The target was the flagellar protein FliT from Oceanidesulfovibrio, with the sequence: MPSADPETLLNHALDVADRELAFLMEGQVDEAAALAEDRAQLIEGAWKAGTLQELKPLREKLVQLQSMQGRLTEEARKLHAQVRDELARSRQESRRHAGYGNSLKTTPSFTRFLSKRG

The starting binder was a nanobody (VHH), numbered here sequentially along its chain: EVQLVESGGGLVQAGGSLRLSCAASGSIYRIIAWGWYRQAPGKQRVVVASIVGGSITRYSNSVKGRFTISRDNAKNTVYLQMNSLKPEDTAVYYCWLFTRSFQPYWGQGTQVTVSS

This is the structural model for those sequences.
């Protein structure tokens, strides 16, 4: 039985990242968080399934995913700031935090993933 | 512990249609991706179509516009609707499943033969 196809997993991770960004820009944090989890699993699966020979030609996709992780984190931070500002203006008594930004910060796995190549 | 059962293959004339089904059973963790690969005689197994979530789909260039992948979560089943079939689509089609366990699961394969 052949192993998982790492290129297919990474292509889907990129597809998921695009949809995730759209949800964040629309303010749909719960939907984006679910996709962030799927994206992380697809990338980890590609790492576990791929040999160095299979992963070498996929370097550009891994770099794109790292770049998208940074952008997704930035958009989540912007959304959190907007929510905090709205709560401060609307009600003085309530200071509820949205939970999305911290759960989105699993960046160390990307860094370890890229460094495995060295 | 996960079993994949494909059905729907067979012989069809060029221009015809087939619908493949793949039912998943067993100790299924969260399903992240489902897909179909095919292997023509003497060639490597290649991806045909895959789906993440309910609607994030990807197709190889050779099947775009002719094939449609979909899933029914209630039945744990993925489908491949194959329209406008060509002799070049002749292959064994394999269902493929990716879960949180990071181990891929493969079906036994179903033969699709497209005659001129």
């Amino acid at each position: 039985m052949p192993s998982a196809d790492p290129e297919t997993l990474l292509n889907h991770a990129l597809d998921v990242a695009d949809r995730e960004l759209a949800f964040l820009m629309e303010g749909q944090v719960d939907e984006a968080a679910a996709l962030a989890e799927d994206r992380a699993q697809l990338i980890e699966g590609a790492w576990k399934a791929g040999t160095l020979q299979e992963l070498k030609p996929l370097r550009e996709k891994l770099v794109q995913l790292q770049s998208m992780q940074g952008r997704l984190t930035e958009e989540a931070r912007k959304l959190h700031a907007q929510v905090r500002d709205e709560l401060a203006r609307s009600r003085q008594e309530s200071r509820r935090h949205a939970g999305y930004g911290n759960s989105l910060k699993t960046t160390p796995s990307f860094t370890r993933f890229l460094s495995k190549r060295g | 512990e996960v079993q994949l059962v494909e059905s729907g293959g067979g012989l069809v004339q060029a221009g015809g249609s087939l619908r493949l089904s793949c039912a998943a059973s067993g100790s299924i963790y969260r399903i992240i991706a489902w897909g179909w690969y095919r292997q023509a005689p003497g060639k490597q197994r290649v991806v045909v179509a895959s789906i993440v979530g309910g609607s994030i789909t990807r197709y190889s260039n050779s099947v775009k516009g002719r094939f449609t992948i979909s899933r029914d979560n209630a039945k744990n089943t993925v489908y491949l609707q194959m329209n406008s079939l060509k002799p070049e689509d002749t292959a064994v089609y394999y269902c493929w499943l990716f879960t949180r366990s990071f181990q891929p699961y493969w079906g036994q394969g179903t033969q699709v033969t497209v005659s001129s």

All structures, and the effect of every mutation, were computationally predicted rather than measured.

The first variant, I51P, was predicted to be a far worse binder than the starting design. In the parent, I51 of CDR2 only grazed target H12, and with proline in its place the binder could not be positioned reliably on the target. So marginal a contact did not explain the loss. Proline restricts the backbone and lacks an amide hydrogen, so it may have distorted the strand that presents the neighbouring binder residues S50 and V52 to the target.

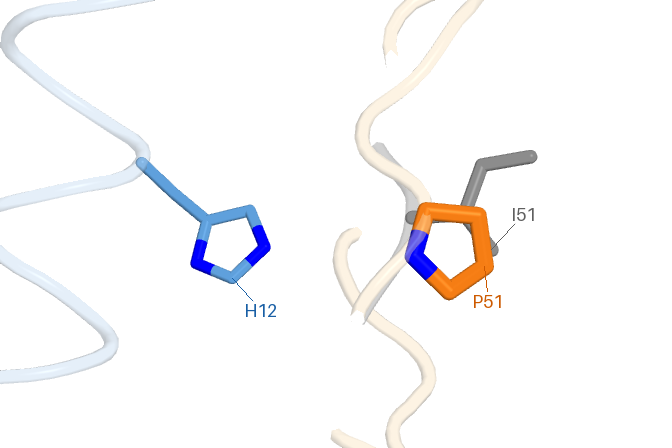
The I51P mutation near target H12, with the old side chain in gray, the new one in orange and the target residue in blue. Each close-up shows one of several predicted models, with close polar atoms joined by dashes; the text goes by what most predictions agree on, which may be fewer bonds.

The R30K variant showed essentially unchanged predicted binding and was not retained. R30, in CDR1, had formed a salt bridge with target D38, whereas the lysine kept the positive charge but found no stable partner. Elsewhere, binder R100 gained packing against target Q41. The salt bridge from position 30 therefore appeared to be either of little value or easily compensated.

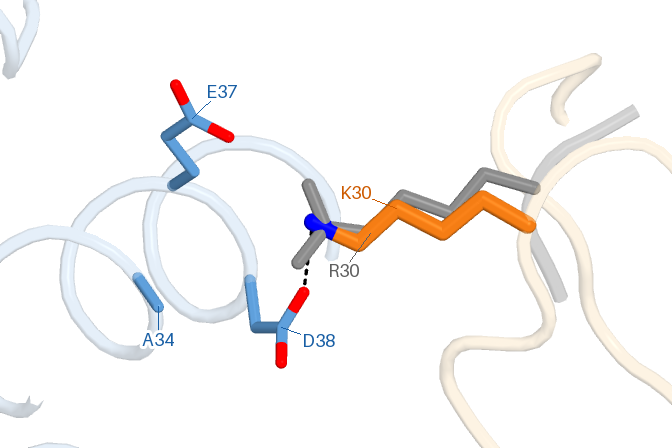
The R30K mutation, shown with target A34, E37 and D38.

Relative to the parent, F98H was expected to bind far more weakly. F98, in CDR3, had rested against target L9, L42 and G45, a nonpolar patch formed by two helical segments, and the histidine variant yielded no dependable model of the complex. Histidine is also aromatic, but it is smaller and more polar. It was probably a poor match for leucine side chains, which offer its ring nitrogens no hydrogen-bonding partners.

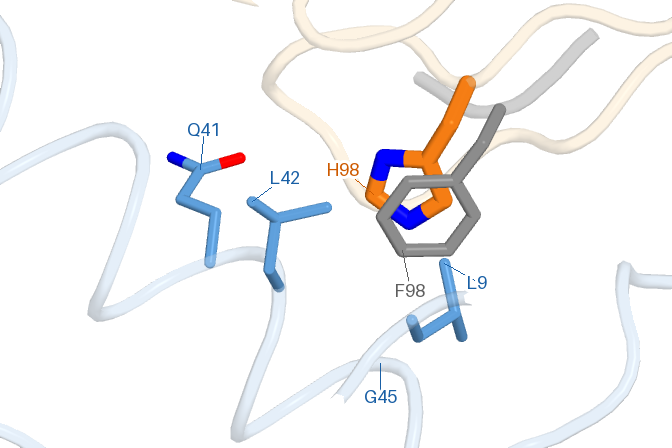
The F98H mutation, shown with target L9, Q41, L42 and G45.

As for the I51M variant, it was modelled to bind the target about as well as the parent, which remained the starting design. Methionine, like the isoleucine it replaced in CDR2, made only glancing contact with target H12. The tolerance of a differently shaped hydrophobic side chain was consistent with proline having acted through the backbone at this position.

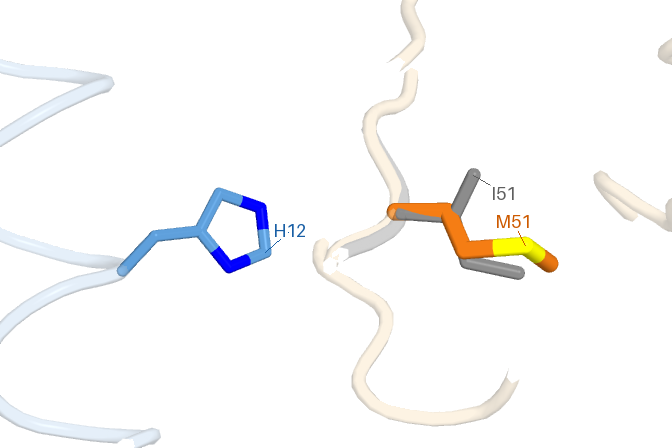
The I51M mutation beside target H12.

In terms of predicted binding, F102N was an improvement over the parent, and it was carried forward. The CDR3 phenylalanine had lain across target Q41, E44, G45 and K48, a largely polar stretch of helix. Asparagine confined itself to Q41, packing against it and forming a hydrogen bond. Binder I32 also gained contact with target D38, W96 with target H12, and R100 with the backbone of target A34, while binder S50, F98 and P104 lost packing against target H12, G45 and A4, respectively. Removing a bulky hydrophobic ring from a polar surface may have let the whole interface settle more favourably.

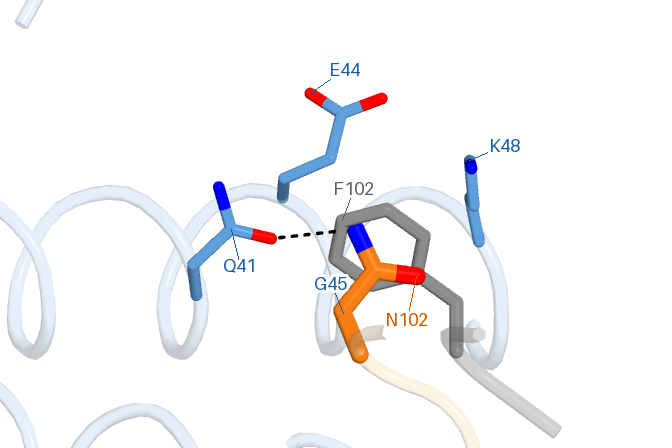
The F102N mutation, shown with target Q41, E44, G45 and K48.

For binding to the target, R58H was predicted to be beneficial, and F102N/R58H became the parent. R58, in CDR2, had contacted target N11 and formed a salt bridge with D15. The histidine held target D15 through a hydrogen bond instead and packed against target H12. Binder S50 regained its own packing on that residue, and binder N102 added contact with target E44 and a hydrogen bond to the Q41 backbone. Closer packing around target H12 plausibly outweighed the lost salt bridge.

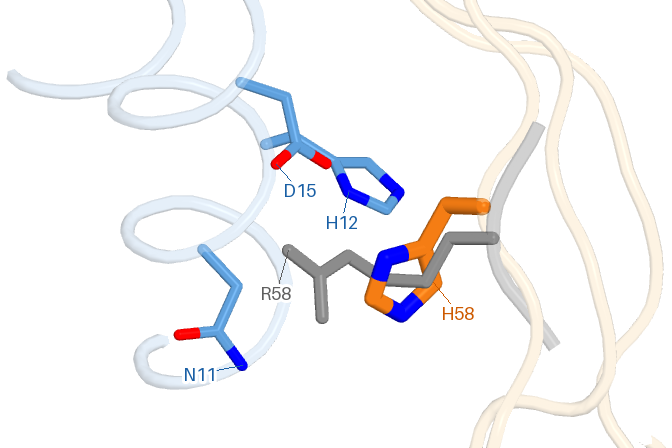
The R58H mutation, shown with target N11, H12 and D15.

R100D gave a worse predicted binder than this parent. R100, in CDR3, had formed salt bridges with target E37 and D38, packed against E37 and Q41, and donated a hydrogen bond to the backbone of A34. Aspartate retained only a faint contact with target Q41, and gains elsewhere, including a hydrogen bond from binder Y37 to target T8, did not make up the difference. The likely cause was that a short, negative side chain could neither reach nor complement this acidic patch.

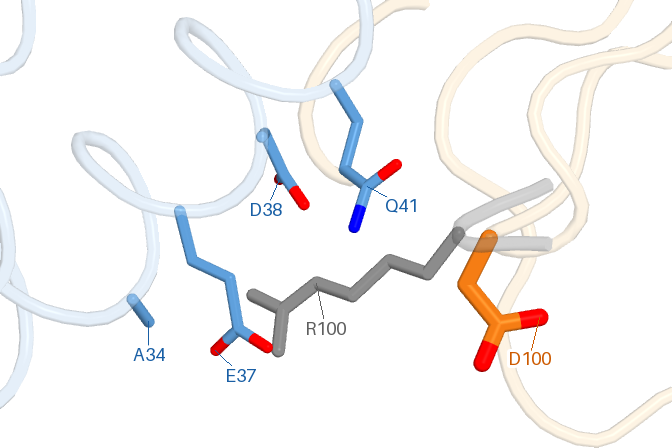
The R100D mutation, shown with target A34, E37, D38 and Q41.

The V52T variant showed greatly reduced binding in the prediction. V52, in CDR2, had packed against target H12, which the threonine scarcely reached. Binder W96 also lost its contact with target H12, and binder N102 its hydrogen bond to the backbone of target Q41. Threonine has nearly the shape of valine, with a hydroxyl in place of one methyl group, so the result suggested that the site tolerated polarity poorly.

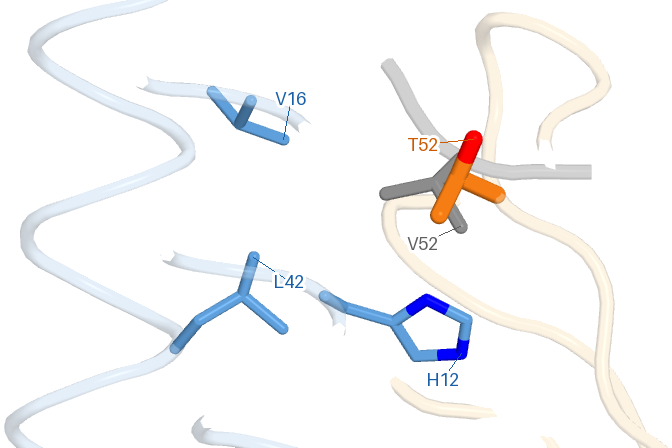
The V52T mutation, shown with target H12, V16 and L42.

Compared with the parent, I32K was expected to bind much more weakly. I32, in CDR1, had sat against target D38, Q41 and L42, and no reliable binding arrangement emerged for the lysine variant. Although an acidic neighbour might seem to invite a positive charge, the position more probably required a compact hydrophobic group beside target L42, where a charged amine would be costly to bury.

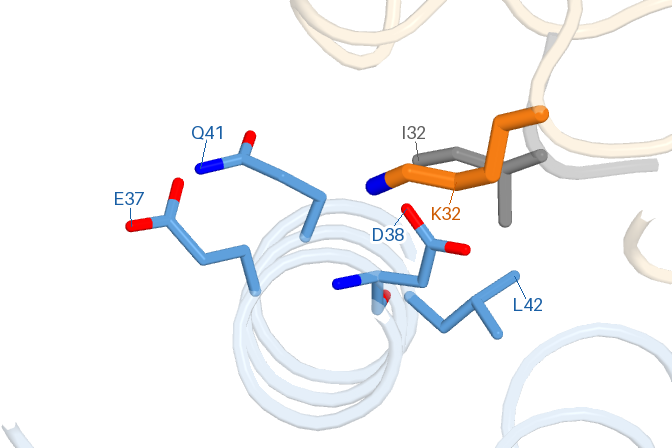
The I32K variant laid onto the pose of the parent, with target E37, D38, Q41 and L42.

In the case of V52R, the variant was computed to bind the target far worse than the parent. In place of the defined contact between the CDR2 valine and target H12, there was no trustworthy placement of the binder, and thus no arginine contacts to interpret. Taken with V52T, the result pointed to a need for a small nonpolar residue here, with arginine probably adding steric crowding to the cost of polarity.

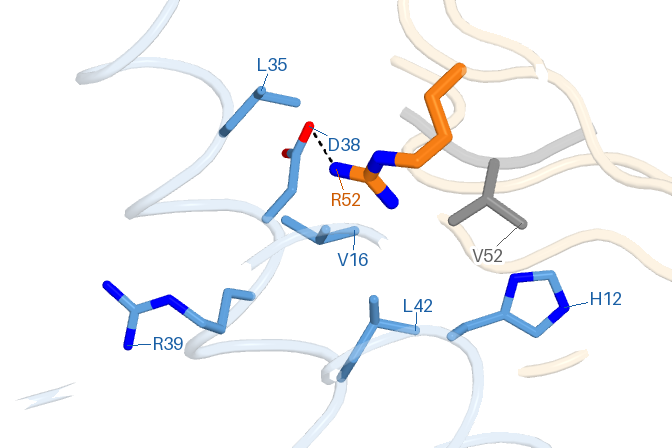
The V52R mutation, shown with target H12, V16, L35, D38, R39 and L42.

In terms of modelled binding, P104H was a large improvement over the parent, and it was carried forward with F102N/R58H. P104, in CDR3, had only brushed target P2, S3 and A4 in the N-terminal loop. Histidine packed against target S3, A4 and L9 and formed a hydrogen bond to the A4 backbone. The larger ring appeared to fill space that proline had left unused, while its polar nitrogen suited the exposed backbone of a loop. Binder W106 also gained contact with target A4, and target Q41 acquired packing from binder F98 and a hydrogen bond from the S101 backbone. These gains came with the loss of the hydrogen bond from binder H58 to target D15, and of packing by binder S50 and R100 against target H12 and Q41, respectively.

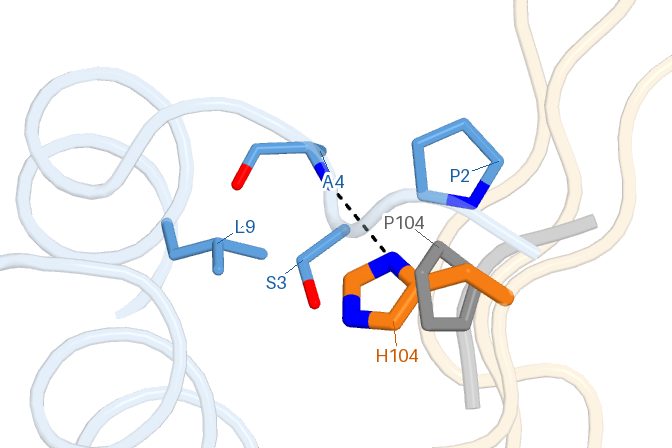
The P104H mutation, shown with target P2, S3, A4 and L9.

For binding to the target, R30P was predicted to be neutral, and it was not adopted. Proline gave up the salt bridge from CDR1 to target D38 and made no persistent contact of its own. Binder R100 took over that salt bridge and added contacts with target A34 and E37, while binder S101 lost its hydrogen bond to target Q41 and N102 its packing on target K48. The two binder arginines thus seemed partly redundant as partners for D38.

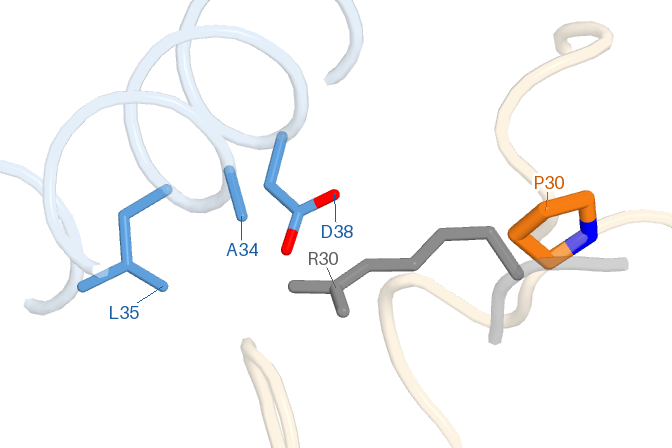
The R30P mutation, shown with target A34, L35 and D38.

H58K brought no appreciable change in predicted binding, so histidine was kept. The lysine preserved the packing of this CDR2 position against target H12 and added both packing and a salt bridge with target D15, while binder S50 again packed on H12. As with R58H, a salt bridge to D15 conferred no evident advantage. Contact with target H12, which histidine and lysine shared and the original arginine lacked, may have mattered more.

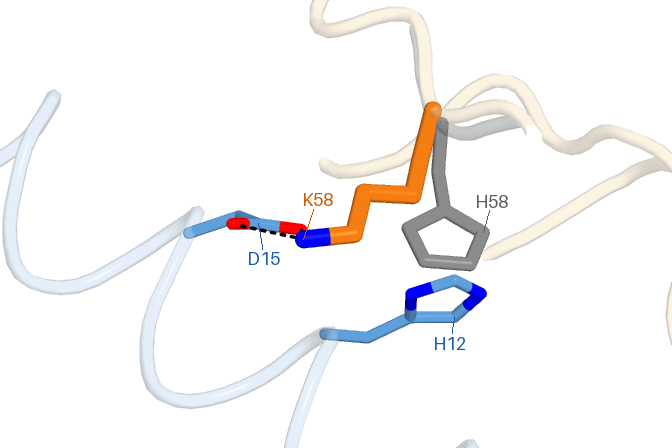
The H58K mutation, shown with target H12 and D15.

In terms of expected binding, I56R was a step backward from the parent. I56, in CDR2, had lain against target D15, V16 and R19. Arginine kept the contact with D15 and formed a salt bridge with target D18, but no longer packed on V16 or R19. Binder R100 gained contacts around the acidic patch, and binder N102 lost its packing on target K48. The new charge pair apparently did not repay the lost nonpolar packing, and the nearby positive charge of target R19 may have added to the cost.

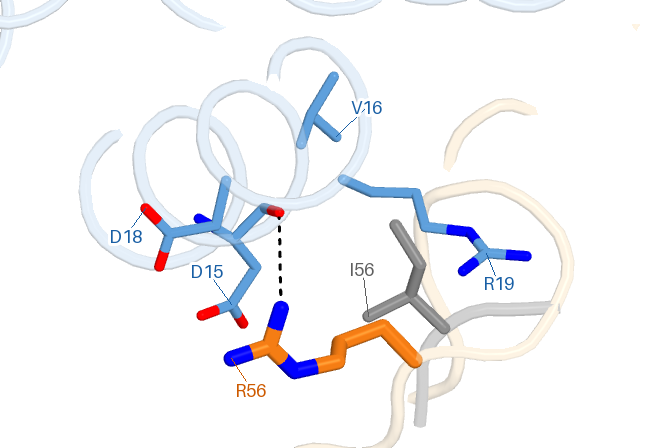
The I56R mutation, shown with target D15, V16, D18 and R19.

Relative to the parent, N102G was predicted to bind about equally well and was not retained. In this parent the CDR3 asparagine packed only against target K48, and glycine was left with a marginal contact to target Q41. The backbone hydrogen bond to Q41 passed from binder S101 to R100, which also gained a salt bridge with target D38. That the side chain was dispensable here suggested that F102N had helped mainly by removing the phenylalanine, although the two mutations were made in different parents.

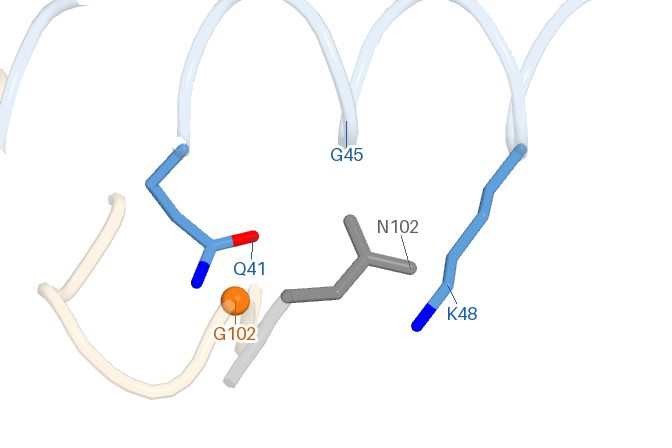
The N102G mutation, shown with target Q41, G45 and K48.

As for the R30L variant, it was computed to bind much as the parent did, and arginine was kept. Leucine lost the salt bridge from CDR1 to target D38 and made no lasting contact in its place. Binder R100 again paired with D38, accompanied by the same CDR3 changes seen with R30P. Position 30 had thus accepted a charged, a cyclic and a hydrophobic replacement, which implied a peripheral role.

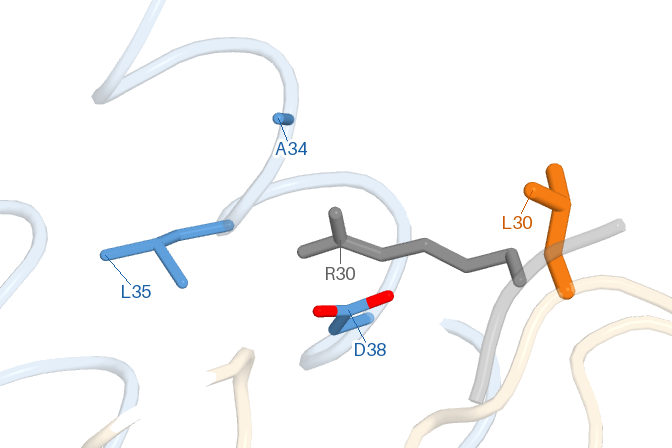
The R30L mutation, shown with target A34, L35 and D38.

The best design overall was R58H/F102N/P104H, which had a confidently modelled interface and was predicted to bind far better than the starting nanobody. Its sequence was: EVQLVESGGGLVQAGGSLRLSCAASGSIYRIIAWGWYRQAPGKQRVVVASIVGGSITHYSNSVKGRFTISRDNAKNTVYLQMNSLKPEDTAVYYCWLFTRSNQHYWGQGTQVTVSS

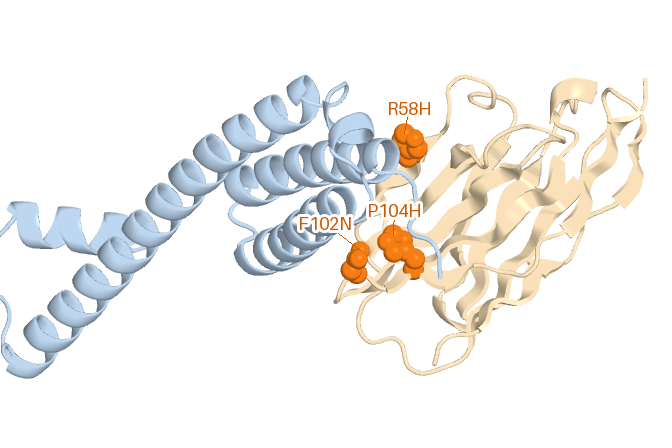
The final complex, with the target in pale blue, the binder in pale orange and the side chains introduced by R58H/F102N/P104H as orange spheres.

Overall, the predictions favoured a binder with a nonpolar centre: an aromatic F98 against target L9 and L42, a compact hydrophobic I32 beside target L42, a small nonpolar V52 on target H12, and an aliphatic I56 against target V16. Around this centre they favoured a positive R100 facing target E37 and D38, a residue at binder position 58 that packed on target H12, and a small residue such as asparagine or glycine at position 102. The largest gain came from histidine at binder position 104, which both packed against the target's N-terminal loop and hydrogen-bonded to its backbone. Binder Y37, S50, W96 and W106 also contacted the target, but their importance was not tested.

The predictions disfavoured the polar or charged replacements tried at binder positions 32, 52, 56 and 98, as well as a negative charge at 100, phenylalanine at 102 and proline at 51. Salt bridges from positions 30, 56 and 58 brought no predicted advantage over the alternatives and did not justify giving up packing.